The target, a DUF504 domain-containing protein from Candidatus Thermoplasmatota, had this sequence: MVFPREVLNELRWHPTRSLDKAEITYEHRGAPGDVQVISGSEIVELGRSFFGTEESKIPYHRIRKIRLLGEKGETDKIWEFSP

The starting binder was a nanobody (VHH) of 117 residues: QVQLQESGGGLVEAGGSLRLSCLGSGLTISRYAMGWFRQAPGKEREFVASIDRSDGATNYADSVKGRFTISRDNAKNTVYLQMSSLKPEDTAVYYCAGMRGTEIGVWGQGTQVTVSS

Computed backbone of the complex, before any changes:
């Protein structure tokens, strides 16, 4: 069992992977489809219960998917998370 | 000019303890995610521990969980790595690193830790 915070921290500190090559899909009530997708490059901090961008702090439990992109934009790996 | 300076390395017997320090100059470490890495001879540099900037969230490599503790003293602009129950396989040069965004932007010069049996 892998939690979103663990995945984000691994990508953040990994020697050959990078958080800026990840797409994070999280619940966002009111947005189209009730989700928001951001680039990992927007993440400036990983707290105990949230990840932070310059504009927002989003609880980890809202994360539904993390997609790691390859050099040409292809999907390298996907993690999916249930409510 | 941003610089990180590690200290506190040395020779210690297996089962012993050691505390590494990482002093920042030209940067305010509370604005960075700070980490420790290590590199043994002939091996790639590996992650050891990190402490994030906001609420001090920490993360550890599996090989050091329960034995190492990362901490930060913002008043002294210093990050620490408390190492206990040391093993010969912990022998390495230990590096401090600072990250503001998605990539490490600053590295220290390293401090040697040698654990003898």
């Amino acid at each position: 069992m892998v939690f979103p915070r663990e995945v984000l921290n691994e990508l953040r500190w990994h020697p050959t992977r990078s958080l800026d090559k990840a797409e994070i899909t999280y619940e966002h009530r009111g947005a189209p489809g009730d989700v928001q997708v951001i680039s990992g490059s927007e993440i400036v901090e990983l707290g105990r219960s949230f990840f932070g961008t310059e504009e927002s702090k989003i609880p980890y439990h809202r994360i539904r998917k993390i997609r790691l992109l390859g050099e040409k934009g292809e999907t390298d790996k996907i993690w999916e998370f249930s409510p | 000019q941003v610089q990180l300076q590690e200290s506190g390395g040395g020779l210690v017997e297996a089962g012993g303890s050691l505390r590494l320090s990482c002093l920042g100059s030209g940067l305010t470490i509370s604005r960075y995610a700070m980490g420790w890495f290590r590199q043994a001879p002939g091996k790639e540099r590996e992650f050891v521990a990190s402490i994030d900037r906001s609420d001090g969230a920490t993360n550890y490599a599996d090989s050091v969980k329960g034995r190492f503790t990362i901490s930060r003293d913002n008043a002294k602009n210093t990050v620490y790595l408390q190492m206990s129950s040391l093993k010969p396989e912990d022998t390495a040069v230990y590096y401090c690193a600072g990250m503001r965004g998605t990539e490490i932007g600053v590295w220290g010069q390293g401090t040697q830790v040698t654990v003898s049996s």

Positions are numbered sequentially along each chain, without an antibody numbering scheme. All structures and binding outcomes here were computed, and none was measured.

The site combined helical target residues R5, N9 and R12, loop residues W13 and D20, and the strand and loop running from V44 to R48. At the start, the target's W13 lay against binder residues A33, F37, F47, S50, M99 and I104. The binder's CDR2 loop followed the target strand, with D52 forming a salt bridge to the target's R12, while CDR3 reached the target's D20 and S41. The starting binder served as the first lead.

The first variant combined G35V in CDR1, D52E and R53W in CDR2, and E103R in CDR3, and predicted binding improved greatly. V35 packed against the target's W13, which glycine had only grazed. E52 kept the salt bridge to the target's R12, and W53 lay against its E45, whereas arginine had met V44. E103R removed a negative charge near the target's D20, though the arginine found no stable partner. Elsewhere, the binder's R100 gained a salt bridge to the target's E54, and G101 made backbone hydrogen bonds to its R12 and V44, while binder residues 33, 50 and 99 gave up some contacts. No substitution could be credited alone, and all four entered the current lead.

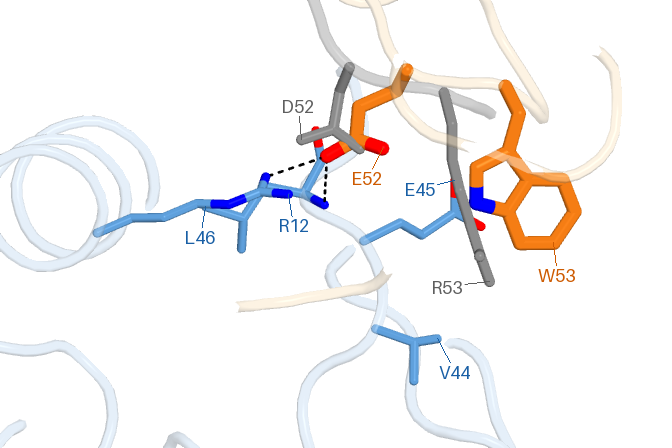
D52E and R53W beside target residues R12, V44, E45 and L46, with old side chains gray, new ones orange and target residues blue. In every panel, a dashed line is a polar contact in that particular model; the text goes by what most predictions agree on, which may be fewer bonds.

In the model, G56Y in CDR2 appeared to boost binding. Neither glycine nor tyrosine held a lasting contact with the target. The neighboring D55 lost its packing against the target's R48 and came near the like-charged E45, so the contacts did not explain the gain. G56Y was carried forward.

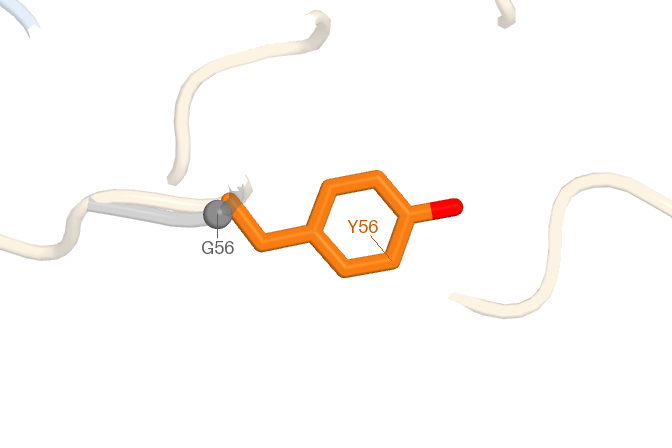
G56Y, with no target residue close enough to be drawn.

The binder carrying T102S in CDR3 roughly matched the current lead in predicted binding. Threonine had packed against the target's L19 and D20 and hydrogen-bonded to D20, whereas serine, lacking the methyl group, only brushed that patch. Those contacts apparently contributed little. T102 stayed.

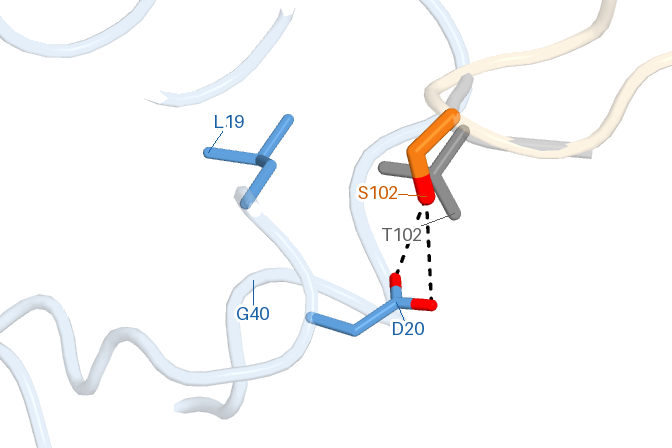
T102S beside target residues L19, D20 and G40.

With A33D in CDR1, predicted binding deteriorated sharply. Alanine had lightly touched the target's R12, and although aspartate might seem a natural partner for arginine, the variant could not be placed reliably on the target. A larger, charged group probably fitted poorly in this space, and it was not kept.

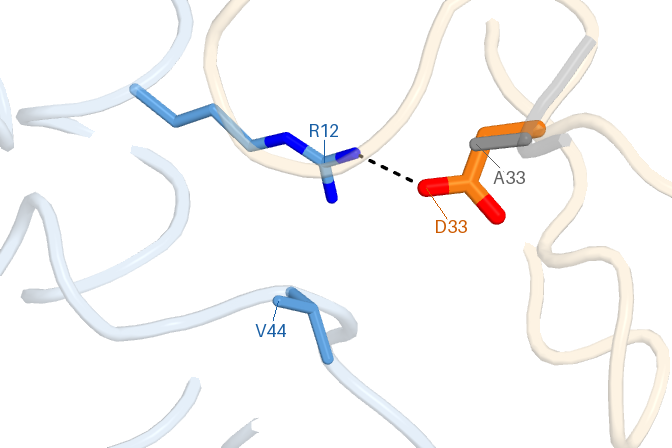
A33D beside target residues R12 and V44.

According to the prediction, A33G with M99A in CDR3 strengthened binding. G33 had no persistent target contact, and A99 still packed against the target's W13, as methionine had. The binder's I104 gained packing on that tryptophan as S50 lost it, and R103 hydrogen-bonded to the backbone of the target's S41. Smaller side chains may have let CDR3 settle more closely. The pair joined the current lead.

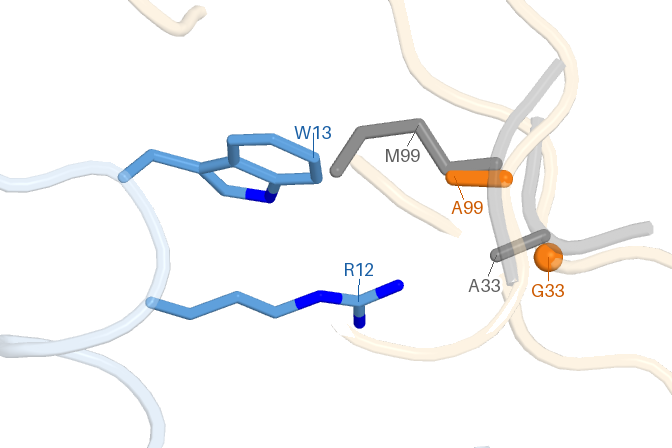
M99A and A33G beside target residues R12 and W13.

Next came E52F, W53R, S54K and N59F, all in CDR2, which were predicted to underperform the current lead by a wide margin. No dependable pose emerged. The substitutions removed the acid paired with the target's R12, the ring against its V44 and E45, the hydroxyl bonded to E45, and the amide beside N9. Any of these could have mattered, and none was kept.

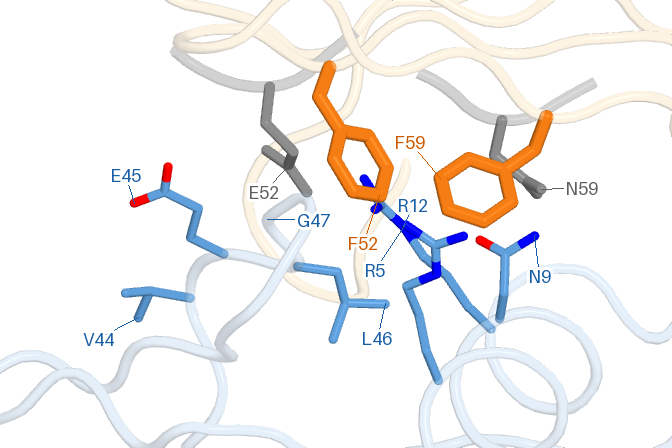
E52F and N59F amid target residues including R5, N9, R12, E45 and L46.

For S54A with A99F, computed binding fell far below that of the current lead. Alanine could not reproduce serine's hydrogen bond to the target's E45. F99 packed against the target's R12 as well as W13, but the binder's R100 lost its salt bridge, and W53 and D55 lost some packing. The bulky ring may have displaced the loops, although the missing hydroxyl could also have been responsible. Both were dropped.

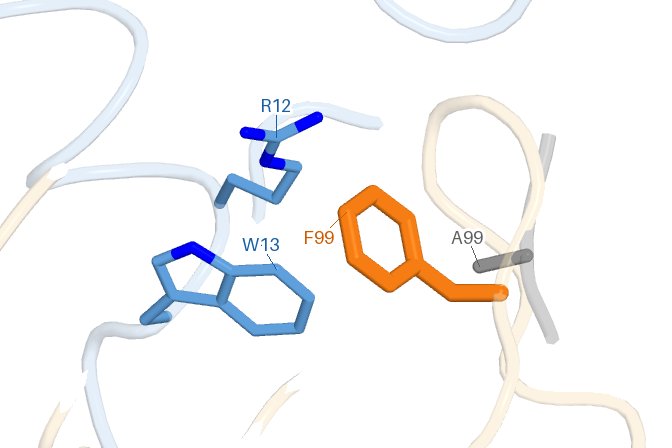
A99F beside target residues R12 and W13.

In the calculations, E52L, D55Y, R100A and G101F appeared to compromise binding severely, and the complex had no trustworthy arrangement. E52 and R100 had supplied salt bridges to the target's R12 and E54, and D55 had bonded to its R48 backbone. G101 had made backbone hydrogen bonds at close range, where a phenyl ring might not fit. The causes could not be separated, and the lead stood.

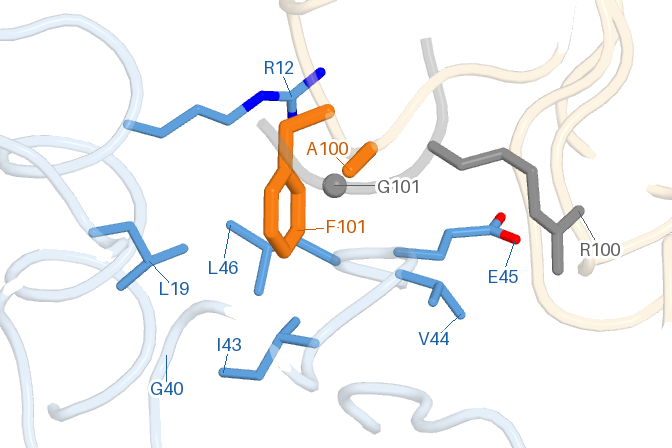
G101F and R100A amid target residues including R12, L19, I43 and V44.

A binder bearing W53N, A57E, R100I and I104L was expected to bind far less well than the current lead. E57 added salt bridges to the target's R5 and R48, and L104 still packed against its W13. However, N53 lost tryptophan's hold on the target's V44 and E45, I100 lost the salt bridge to its E54, and the binder's E52 no longer bonded to the L46 backbone. The new charge pairs apparently did not repay these losses, and the variant was set aside.

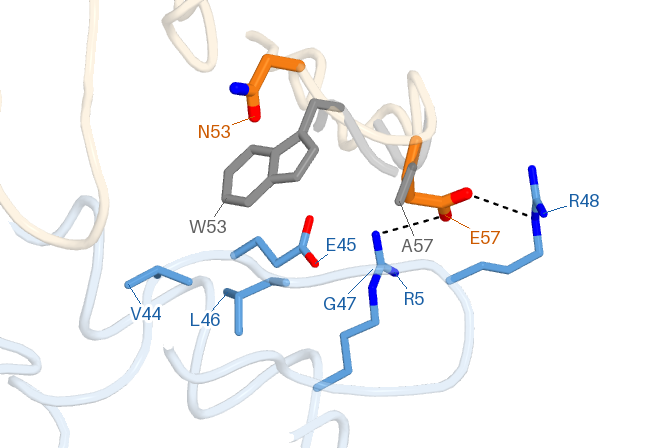
A57E and W53N beside target residues R5 and V44 through R48.

With V35M, S54V, R100T and T102N, predicted binding worsened greatly, and the binder's placement was uncertain. The set lengthened a side chain against the target's W13, removed the partners of its E45 and E54, and altered the contact with its D20. No single cause stood out, and nothing was retained.

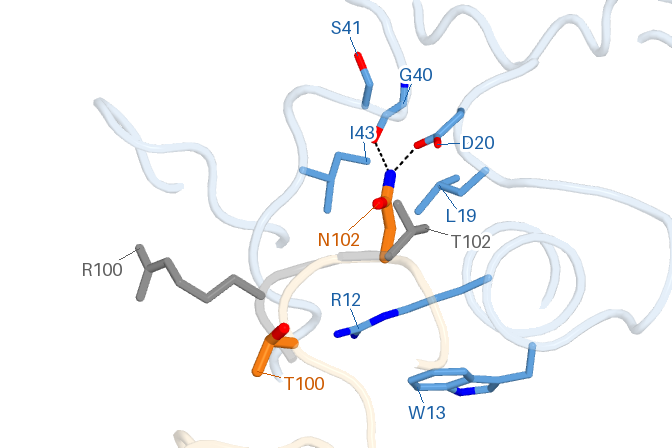
T102N and R100T amid target residues including R12, W13, L19 and D20.

By the model's account, S54R with A57M weakened binding drastically, leaving no reliable pose. Serine had hydrogen-bonded to the target's E45, and alanine had fitted against its G47 and R48. Arginine complemented E45 in charge, but the longer side chains may have crowded this close-fitting loop. Neither was adopted.

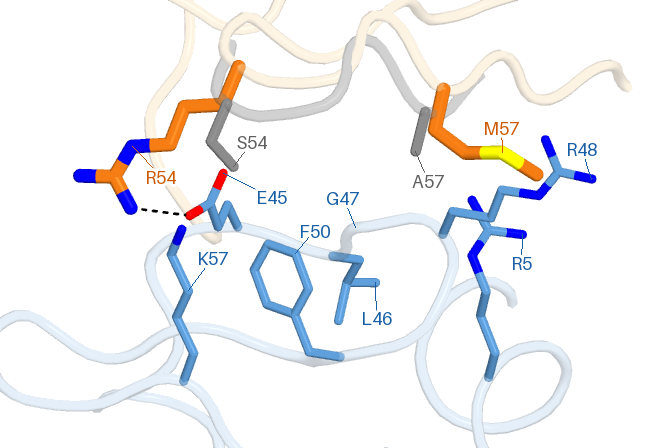
A57M and S54R amid target residues including R5, E45, G47 and R48.

The variant carrying V35T and R103V was predicted to bind about as well as the current lead. Threonine, similar to valine in shape but more polar, touched the target's W13 only lightly. V103 lost arginine's hydrogen bond to the target's S41 backbone, which therefore seemed dispensable. The lead was unchanged.

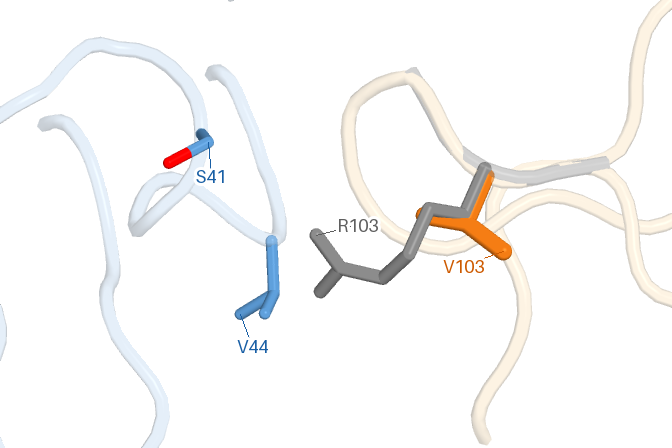
R103V beside target residues S41 and V44.

For A57V with I104T, modelled binding declined steeply. V57 still met the target's G47 and R48, but the binder's T58 lost its backbone hydrogen bond to the target's R5, and D55 lost contact with the target's F50. New hydrogen bonds from binder residues W53 and N59 did not make up the difference. T104 merely grazed the target's W13. A shifted CDR2, a poorly covered tryptophan, or both could explain the decline, and the pair was discarded.

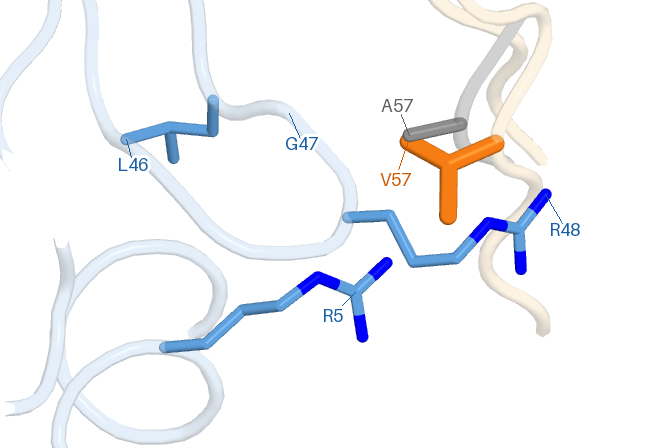
A57V beside target residues R5, L46, G47 and R48.

In the prediction, D55R alone appeared to impair binding heavily, with no credible pose. Aspartate had nestled against the target's G47 and F50 and hydrogen-bonded to its R48 backbone. Arginine could not accept such a bond through its side chain, and would bring positive charge toward R48. D55 remained.

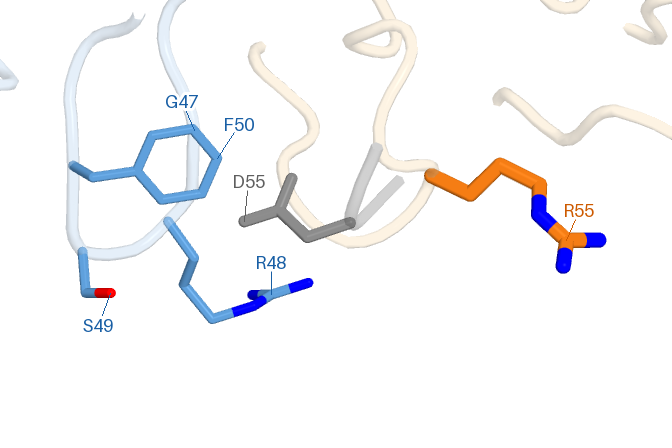
D55R laid onto the earlier design's pose, beside target residues G47, R48, S49 and F50.

The binder carrying D55L also fell far short of the current lead in predicted binding and could not be positioned with confidence. Leucine is uncharged and close to aspartate in size, so repulsion alone could not explain both results. The position more likely needed a short hydrogen-bond acceptor for the target's backbone, and aspartate was kept.

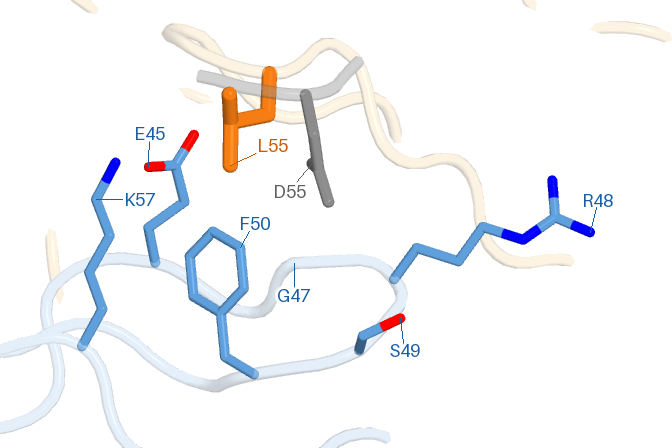
D55L amid target residues including G47, R48, S49 and F50.

With E52L and G101S, computed binding dropped sharply, and the pose was again unresolved. Leucine could form neither glutamate's salt bridge to the target's R12 nor its hydrogen bond to the L46 backbone. Serine added a side chain where glycine had bonded to the target's R12 and V44. Either change might have sufficed, and neither was kept.

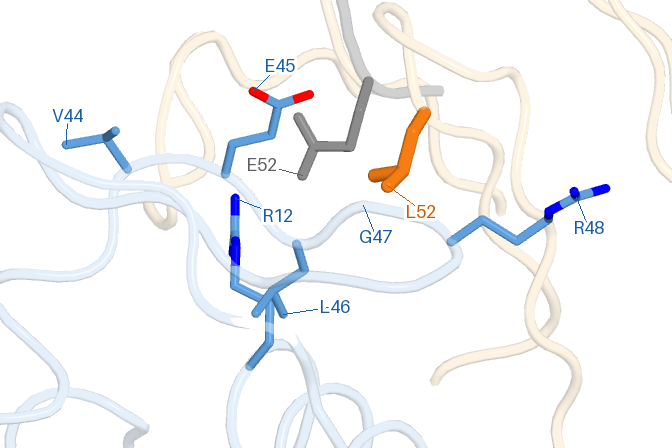
E52L beside target residues R12 and V44 through R48.

According to the model, Y56R with A99N reduced binding. Arginine, like tyrosine, only skimmed the target's R48. N99 made marginal contact with the target's W13, where alanine had packed, and the binder's I104 and R103 lost their contacts with W13 and S41. A polar amide plausibly suited the tryptophan less well, though its effect was not isolated. The lead was retained.

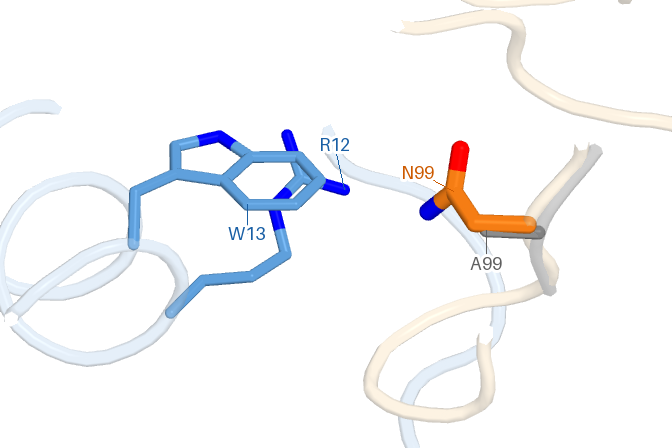
A99N beside target residues R12 and W13.

The best design carried A33G, G35V, D52E, R53W, G56Y, M99A and E103R. It had a confidently modelled interface and was predicted to bind far better than the starting nanobody.

Its sequence was: QVQLQESGGGLVEAGGSLRLSCLGSGLTISRYGMVWFRQAPGKEREFVASIEWSDYATNYADSVKGRFTISRDNAKNTVYLQMSSLKPEDTAVYYCAGARGTRIGVWGQGTQVTVSS

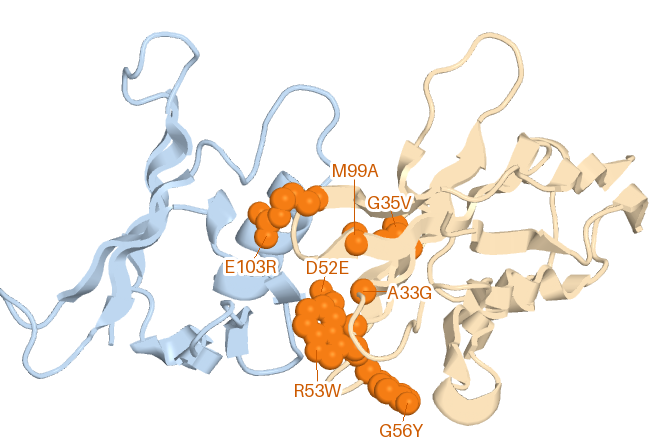
The final complex, with the target pale blue, the binder pale orange and side chains that differ from the start as orange spheres.

The predictions favored a nonpolar pocket for the target's W13, lined by binder residues V35, F37, F47, A99 and I104, with small residues at 33 and 99. Along the target strand, they favored an acid at binder position 52 for R12, tryptophan at 53 against V44 and E45, serine at 54 for E45, aspartate at 55 for the R48 backbone, and alanine at 57. In CDR3, they favored R100 opposite the target's E54 and glycine at 101 for backbone bonding. Tyrosine at 56 helped without an evident contact, while binder positions 35, 102 and 103 tolerated the changes to threonine, serine and valine, respectively.

The clearest things to avoid were aspartate at binder position 33 and replacement of D55, each tested alone. Evidence from combined substitutions also argued against enlarging binder residues 54, 57 and 101, placing an aromatic or polar group at 99, and giving up the salt bridges at 52 and 100. Across these predictions, a close fit appeared to matter more than additional opposite charges.